# Side-chain substitutions in a minibinder against a bacterial NIPSNAP protein

The target is a NIPSNAP protein from Pseudomonadota, or possibly a single domain of one. Its binding site comprises a helical surface together with neighbouring strand and loop residues. Every structure and outcome described here is computed, and none has been measured.

Target sequence: MVVEERIYTLHHGKVPEYLALYEQDGRDIQLRILGCNVGYYSVDIGPQNTVVHLWAYDSLAERERRRAALTQNPEWQAYILKIRPLILVQETRILRPAGFFADWVSTQLEQADVI

Starting sequence of the 94-residue minibinder: SPMSILEFALELRLRRRAERGEEPDPEEAEQDARLERSIRRSQGVDPDDPAPYDPEAAARARAAGAAYEDIDVLFEIEIDDEETEAMIAYAKSQ

The predicted pose of the binder on its target:
């Protein structure tokens, strides 16, 4: 069981435009294909112009399968090309839930749709 | 089988440069190499193979069962507005 953290640093002042495009064109596709969103945030205090989103998977192999389906989806590709000019840096980390948090993440995965 | 979005991007960059009669500068050459490595990695081929990109070999790899392509490399290359529009149109035609 793993959680993928994706961090977007956006160009100055672009977070509202990014979130609007995500909600309009990207969110439904990503939810359907990746299945388990466990967080989606913009930074209020700290590094500005930053969005953080987190996705849970049963394994790295499951992440690989779901990411492959996502990146091959034509609507997702079109969405990525629209938001790409807003993004300055993209970073990714693979996290392990701490032992006391694992049950919550497992529950979210059990409730998630399968692609 | 149709080209992936990354293969389309690389072909578009190479074609436009050839139409202008230009050689890549070092930054453009590095970006082309990043695209080639990402395409090869997604096809299970050695991404550091020095052989130049071969569209026919790429088509054979797709037909042989290459099923995954990471498009995060698109955040690391420069794509102008004309290229962006062409790539969006290509993605939607798939």
């Amino acid at each position: 069981m793993v959680v993928e953290e994706r961090i977007y640093t956006l160009h100055h002042g672009k977070v509202p435009e990014y979130l609007a495009l995500y909600e309009q064109d990207g969110r439904d596709i990503q939810l359907r294909i990746l299945g388990c969103n466990v967080g989606y945030y913009s930074v209020d205090i700290g590094p500005q112009n930053t969005v953080v989103h987190l996705w849970a998977y049963d394994s790295l192999a499951e992440r690989e399968r779901r990411r492959a389906a996502l990146t091959q989806n034509p609507e997702w590709q079109a969405y990525i090309l629209k938001i790409r000019p807003l993004i300055l840096v993209q970073e990714t980390r693979i996290l392990r839930p701490a032992g006391f948090f694992a049950d919550w993440v497992s529950t979210q995965l059990e409730q998630a749709d399968v692609i | 089988s149709p080209m992936s979005i990354l293969e389309f991007a690389l072909e578009l960059r190479l074609r436009r440069r050839a139409e202008r009669g230009e050689e890549p500068d070092p930054e453009e050459a590095e970006q082309d190499a990043r695209l080639e490595r990402s395409i090869r990695r997604s096809q299970g081929v050695d991404p550091d193979d020095p052989a130049p990109y071969d569209p026919e070999a790429a088509a054979r790899a797709r037909a042989a069962g290459a099923a995954y392509e990471d498009i995060d490399v698109l955040f690391e290359i420069e794509i102008d507005d004309e290229e962006t529009e062409a790539m969006i149109a290509y993605a939607k035609s798939q």

The binder approaches the site mainly through helices 4 and 5 and their adjoining loops. Each design is made from, and compared with, the best one so far, called the baseline.

## 1. I71→H and D72→Y

In binder helix 4, I71 rests against the target's T71 and I80, while D72 forms salt bridges with the target's R6 and R67. With I71→H and D72→Y, the binder is expected to bind less tightly, and the baseline stays. No reliable pose emerges. Histidine makes a hydrophobic contact more polar and tyrosine removes the charge facing the arginines, so either could be responsible.

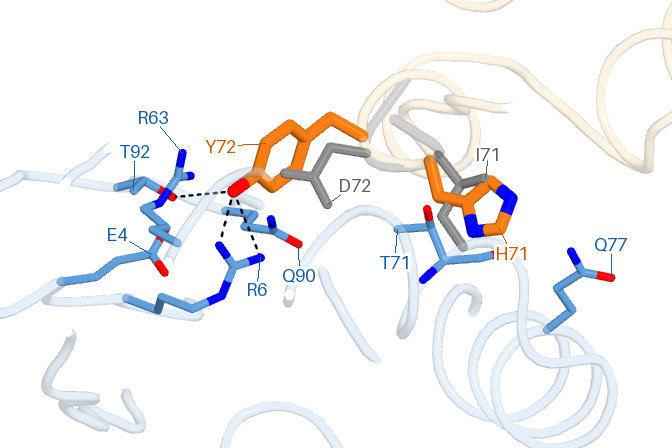
I71→H and D72→Y near target R6, R67's neighbour R63, T71 and Q77, with old side chains in gray, new ones in orange and target residues in blue. The close-ups each come from a single predicted structure, whose polar contacts are dashed; a bond that most other predictions lack is treated as absent in the text.

## 2. M87→I

Binder M87, in helix 5, lies against the target's L81. Predicted binding deteriorates after M87→I, which is discarded. The complex cannot be modelled with confidence. Both residues are hydrophobic, so shape is the likelier cause: branched isoleucine may lack the reach and flexibility of methionine.

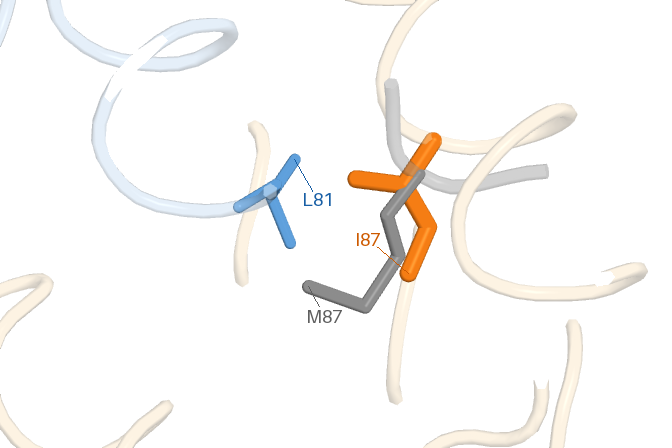
M87→I beside target L81.

## 3. L74→D

Binder L74, in helix 4, makes a backbone hydrogen bond to the target's R84. The L74→D variant is predicted to bind less tightly than the baseline and is set aside. Its placement is uncertain. Aspartate retains the same backbone atoms, so the leucine side chain may help to hold them in position.

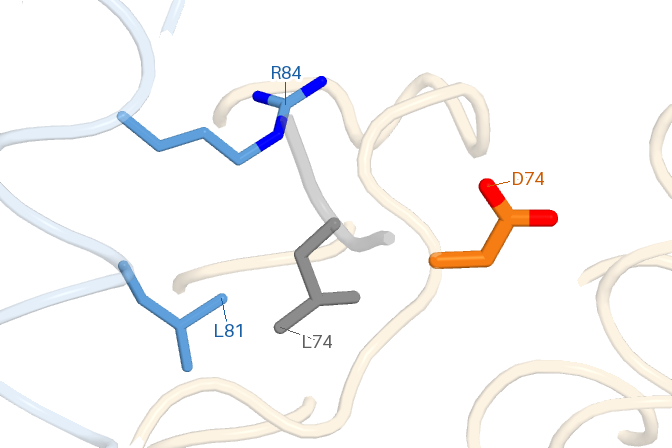
L74→D near target L81 and R84, with the variant laid onto the earlier design's pose.

## 4. I5→V, L74→R and I88→V

Binder I5, in helix 1, touches target Q77, L74 bonds through its backbone to target R84, and I88, in helix 5, meets target L81. Against the baseline, the combination of I5→V, L74→R and I88→V likely loses on predicted binding and is dropped. No dependable pose is found. The valines shorten hydrophobic side chains and the arginine brings positive charge near R84, but these effects cannot be separated.

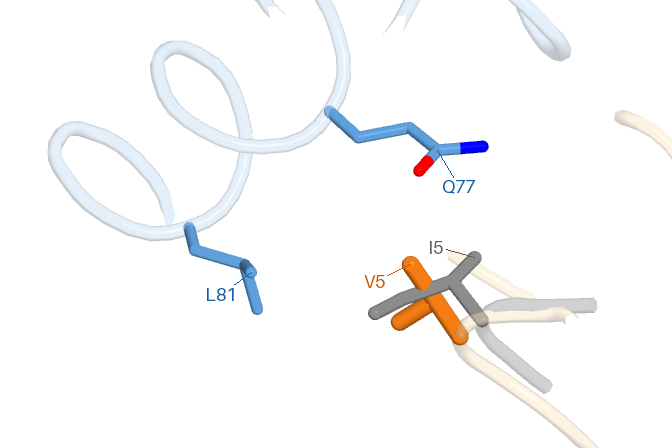
I5→V near target Q77 and L81, with the variant laid onto the earlier design's pose.

## 5. A91→D and K92→R

In binder helix 5, A91 only grazes the target's P74, Q77 and A78, while K92 contacts target A78 and lies near the like charge of target K82. With A91→D and K92→R, modelled binding weakens, leaving the baseline unchanged. The pose is unresolved. Aspartate may suit this largely nonpolar patch poorly, and arginine preserves the possible repulsion, though neither is tested alone.

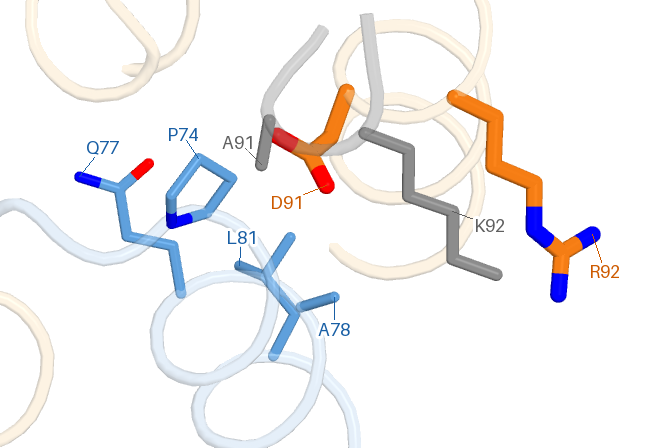
A91→D and K92→R beside target P74, Q77, A78 and L81.

## 6. D32→E and E69→A

Binder D32, in helix 2, has no consistent contact with the target, and the loop residue E69 makes a backbone hydrogen bond to target T71. Of the baseline and the variant carrying D32→E and E69→A, the better predicted binder is the variant, which becomes the new baseline. A69 keeps the hydrogen bond, which evidently needs no glutamate, and E32 remains uninvolved. The contacts do not explain the gain.

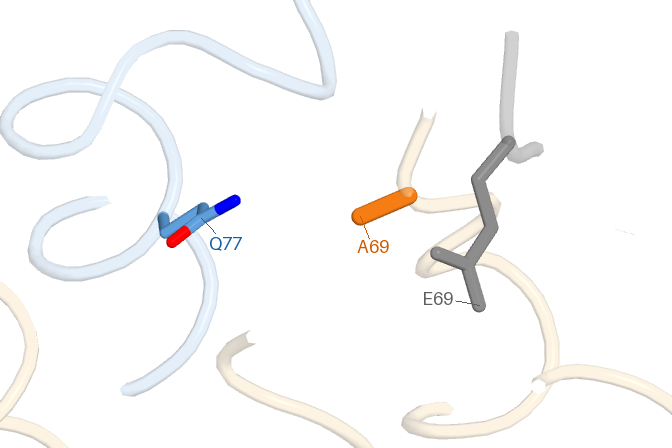
E69→A with target Q77 nearby.

## 7. V45→G, E78→D and T84→M

Among the binder's loop residues, V45 makes no lasting target contact and E78 brushes target R84. Binder T84, in helix 5, just reaches target L81. With V45→G, E78→D and T84→M, the binder is expected to bind more tightly, and all three are carried forward.

M84 now lies across the target's L81, R84 and P85, whereas G45 and D78 have no regular contacts. Elsewhere, binder A67 loses its backbone hydrogen bond to target Q72, and binder I79 leaves target R84. The longer, nonpolar methionine plausibly drives the gain by covering more surface, although this design does not isolate it.

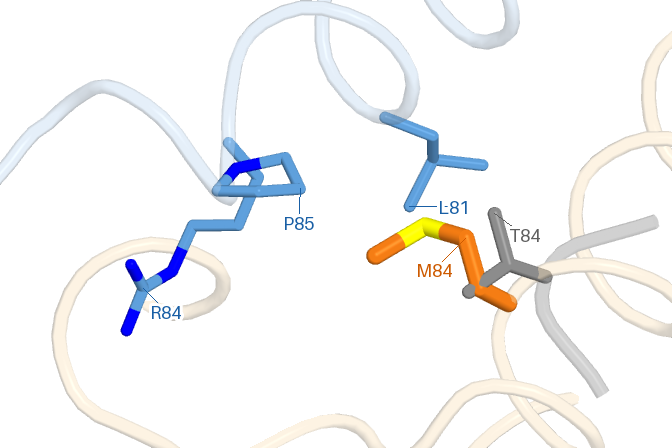
T84→M beside target L81, R84 and P85.

## 8. Y68→E and D70→E

In the loop before binder helix 4, Y68 now leans on target Q72, while D70 has no settled partner. Predicted binding deteriorates sharply after Y68→E and D70→E, and both are rejected. The binder finds no convincing placement. Exchanging a ring for a charged chain may cost the Q72 contact, but the longer acid at position 70 could also contribute.

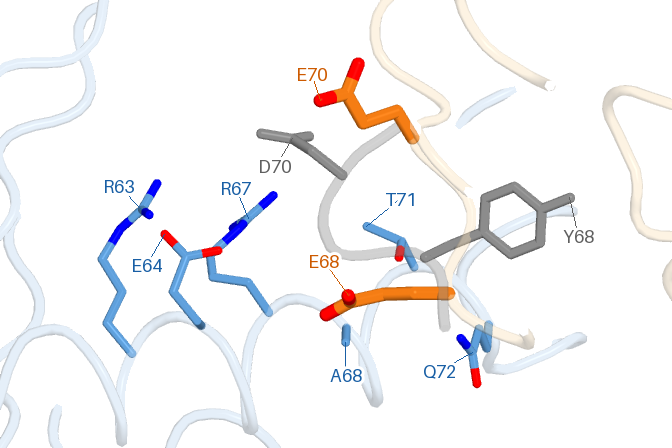
Y68→E and D70→E near target E64, R67, T71 and Q72.

## 9. L74→E

Binder L74 still makes its backbone hydrogen bond to target R84. The L74→E variant is predicted to bind far less tightly than the baseline and is not kept. Its pose is unreliable. Glutamate favours helices more than aspartate does, yet both acids lose, which suggests that the site needs the leucine's nonpolar bulk more than a charge complementary to R84.

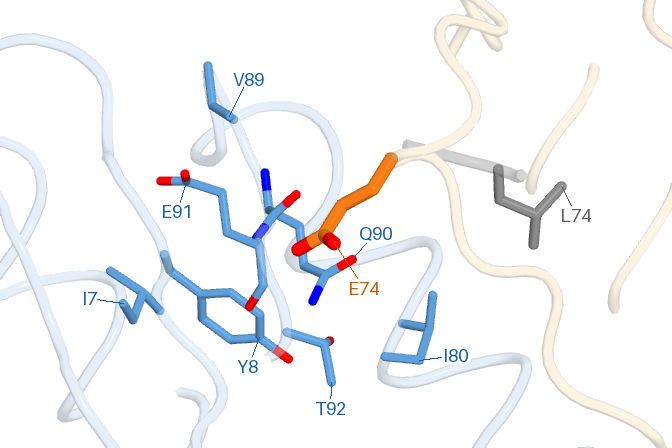
L74→E with target Y8, I80, Q90 and T92, the variant being laid onto the earlier design's pose.

## 10. D70→K

The binder's loop residue D70 has no persistent target contact in the baseline. Against that baseline, D70→K likely loses heavily on predicted binding and is abandoned. No trustworthy complex results. A lysine may be repelled by the nearby target R67, or may disturb the loop. The earlier loss involving glutamate leaves open whether length matters as well as charge.

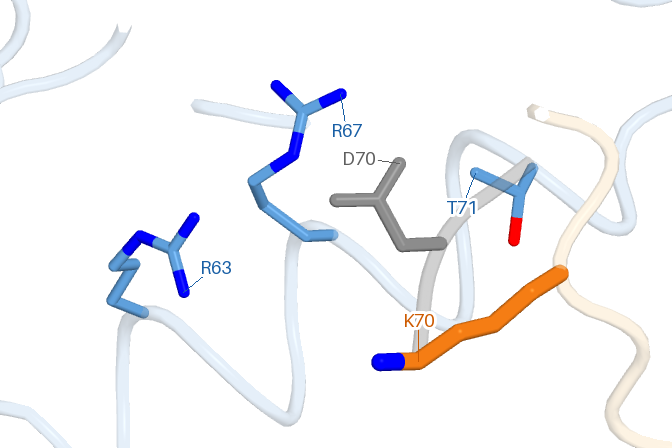
D70→K near target R63, R67 and T71.

## 11. A91→V

Binder A91, in helix 5, makes only glancing contact with the target's P74, Q77 and A78. With A91→V, modelled binding improves, and this design becomes the baseline. Valine sits firmly against Q77 and A78, although binder K92 parts from target A78 and binder Q94 from target P74. A slightly larger nonpolar group probably fills space that alanine leaves empty, without the charge that aspartate brings.

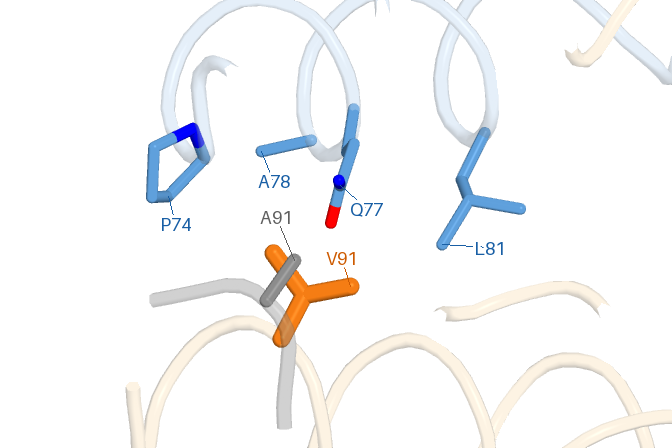
A91→V beside target P74, Q77, A78 and L81.

## 12. I5→R and M84→E

Binder I5 touches target Q77, and binder M84 rests on the target's L81 and R84. Of the baseline and the variant with I5→R and M84→E, the better predicted binder is by far the baseline, which stands. The variant has no well-defined pose. Both substitutions put charge where a nonpolar side chain meets the target, and any attraction between glutamate and R84 apparently fails to compensate. Their separate costs are unknown.

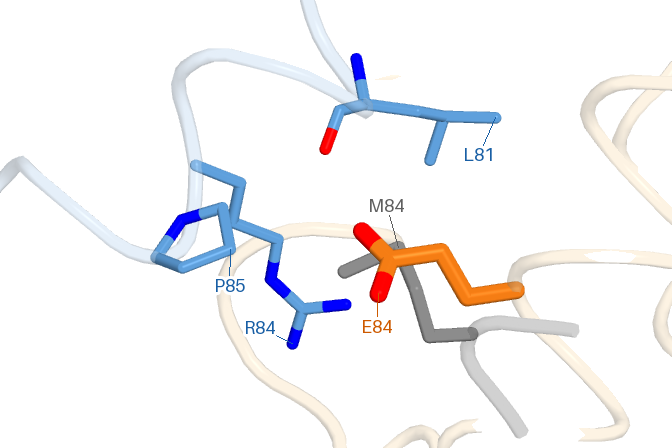
M84→E beside target L81, R84 and P85.

## 13. V91→I

Binder V91 sits against the target's Q77 and A78. With V91→I, the binder is expected to bind less tightly, so valine is retained. Isoleucine additionally reaches target P74 and L81, but binder M84 loses touch with target R84. The extra carbon may shift helix 5 slightly, suggesting that this position has room for valine and little more.

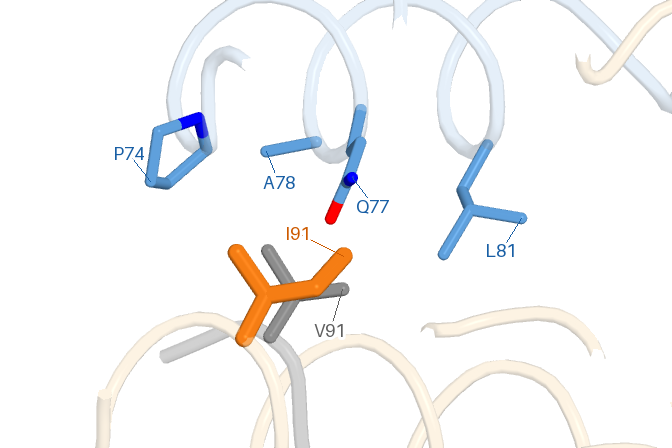
V91→I beside target P74, Q77, A78 and L81.

## 14. L6→V

Binder L6, in helix 1, makes no sustained contact with the target. Predicted binding improves after L6→V, which enters the baseline. V6 does not engage the target either, but binder I71 gains a backbone hydrogen bond to target T71 and contacts with target W76 and Q77. Binder M84 loses its contact with target R84. The effect appears indirect, perhaps a repacking within the binder that seats helix 4 more closely.

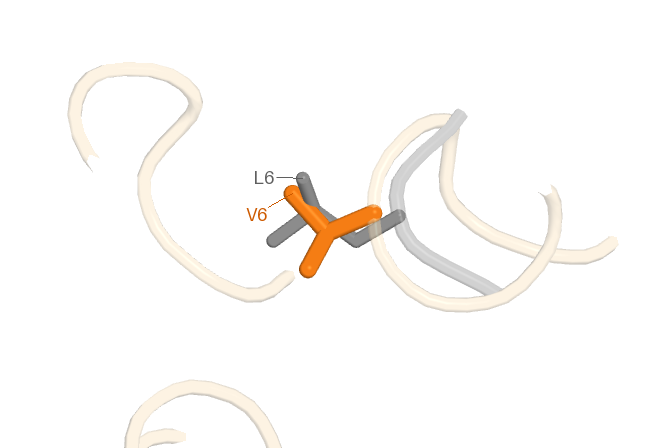
L6→V, with no target residue close enough to be drawn.

## 15. D25→T

D25 lies in a binder loop and has no stable target contact. The D25→T variant is predicted to bind about as tightly as the baseline, which is therefore kept. Threonine also stays clear of the target, so removing a charge this far from the site seems to matter little.

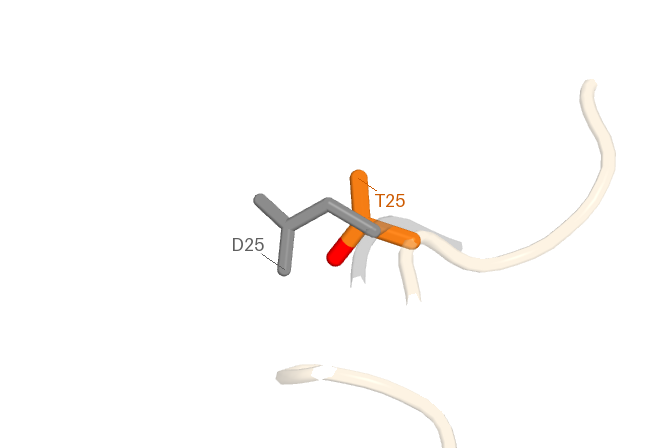
D25→T, with no target residue near enough to be shown.

## 16. Y68→H

The binder's loop residue Y68 leans on target Q72. Against the baseline, Y68→H likely ties on predicted binding, and tyrosine stays. Histidine preserves the Q72 contact. A flat ring may be sufficient here, which would also fit the loss seen when glutamate is introduced alongside D70→E.

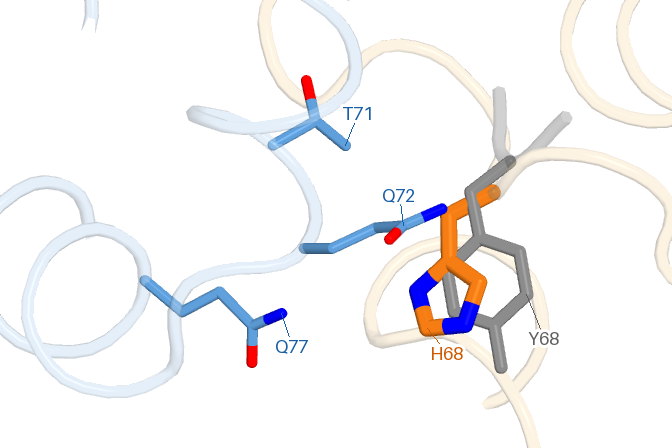
Y68→H near target T71, Q72 and Q77.

## 17. L74→A and F75→L

In binder helix 4, L74 bonds through its backbone to target R84, and F75 nestles among the target's I80, I83, R84, I87 and Q90. With L74→A and F75→L, modelled binding weakens greatly, and neither is adopted. No credible pose remains. Leucine may underfill the hydrophobic site that the phenyl ring occupies. However, every other replacement of L74 also accompanies a loss, so the alanine could be equally responsible.

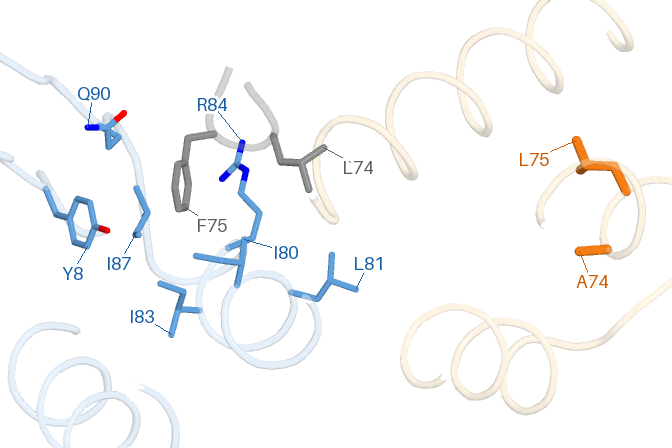
L74→A and F75→L near target I80, I83, R84, I87 and Q90, with the variant laid onto the earlier design's pose.

## The resulting design and the target's requirements

The best design overall is design 14, which carries L6→V, D32→E, V45→G, E69→A, E78→D, T84→M and A91→V. It is predicted to bind far better than the starting sequence, through a confidently modelled interface.

Final sequence: SPMSIVEFALELRLRRRAERGEEPDPEEAEQEARLERSIRRSQGGDPDDPAPYDPEAAARARAAGAAYADIDVLFEIDIDDEEMEAMIAYVKSQ

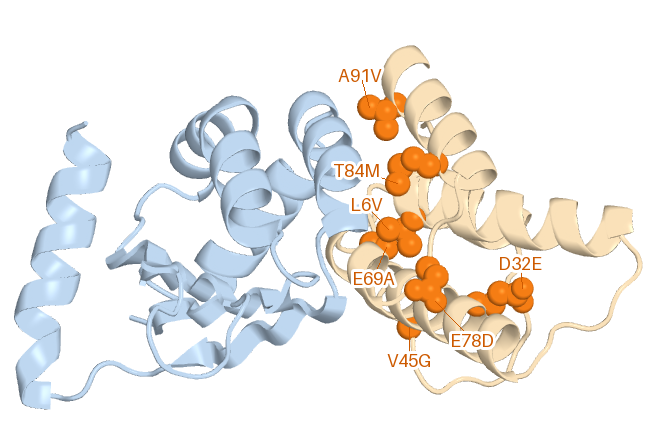
The final complex, with the target in pale blue, the binder in pale orange and the side chains that differ from the start as orange spheres.

The predictions favor a hydrophobic centre on binder helix 4, with I71 against the target's T71, W76, Q77 and I80, and F75 among the target's I80, I83, R84, I87 and Q90. Acidic side chains border it in the final model: binder D72 pairs with target R6 and R67, D70 with R67, and D78 with R84. Backbone hydrogen bonds join binder I71 to target T71, and binder L74 and I77 to target R84.

Along the target's helical surface, the models favor nonpolar side chains of the appropriate size. Binder I5, M84, M87 and I88 surround target L81, with methionine preferred to isoleucine at position 87. At binder position 91, facing target P74, Q77 and A78, valine does better than either alanine or isoleucine. Binder position 68, beside target Q72, accepts tyrosine or histidine.

The clearest substitutions to avoid, on these predictions, are an acid in place of binder L74, lysine at position 70 and isoleucine at positions 87 or 91. Charge at binder positions 5, 84 and 91, and replacement of I71, D72 or F75, also appear unfavourable, though that evidence comes only from combined substitutions.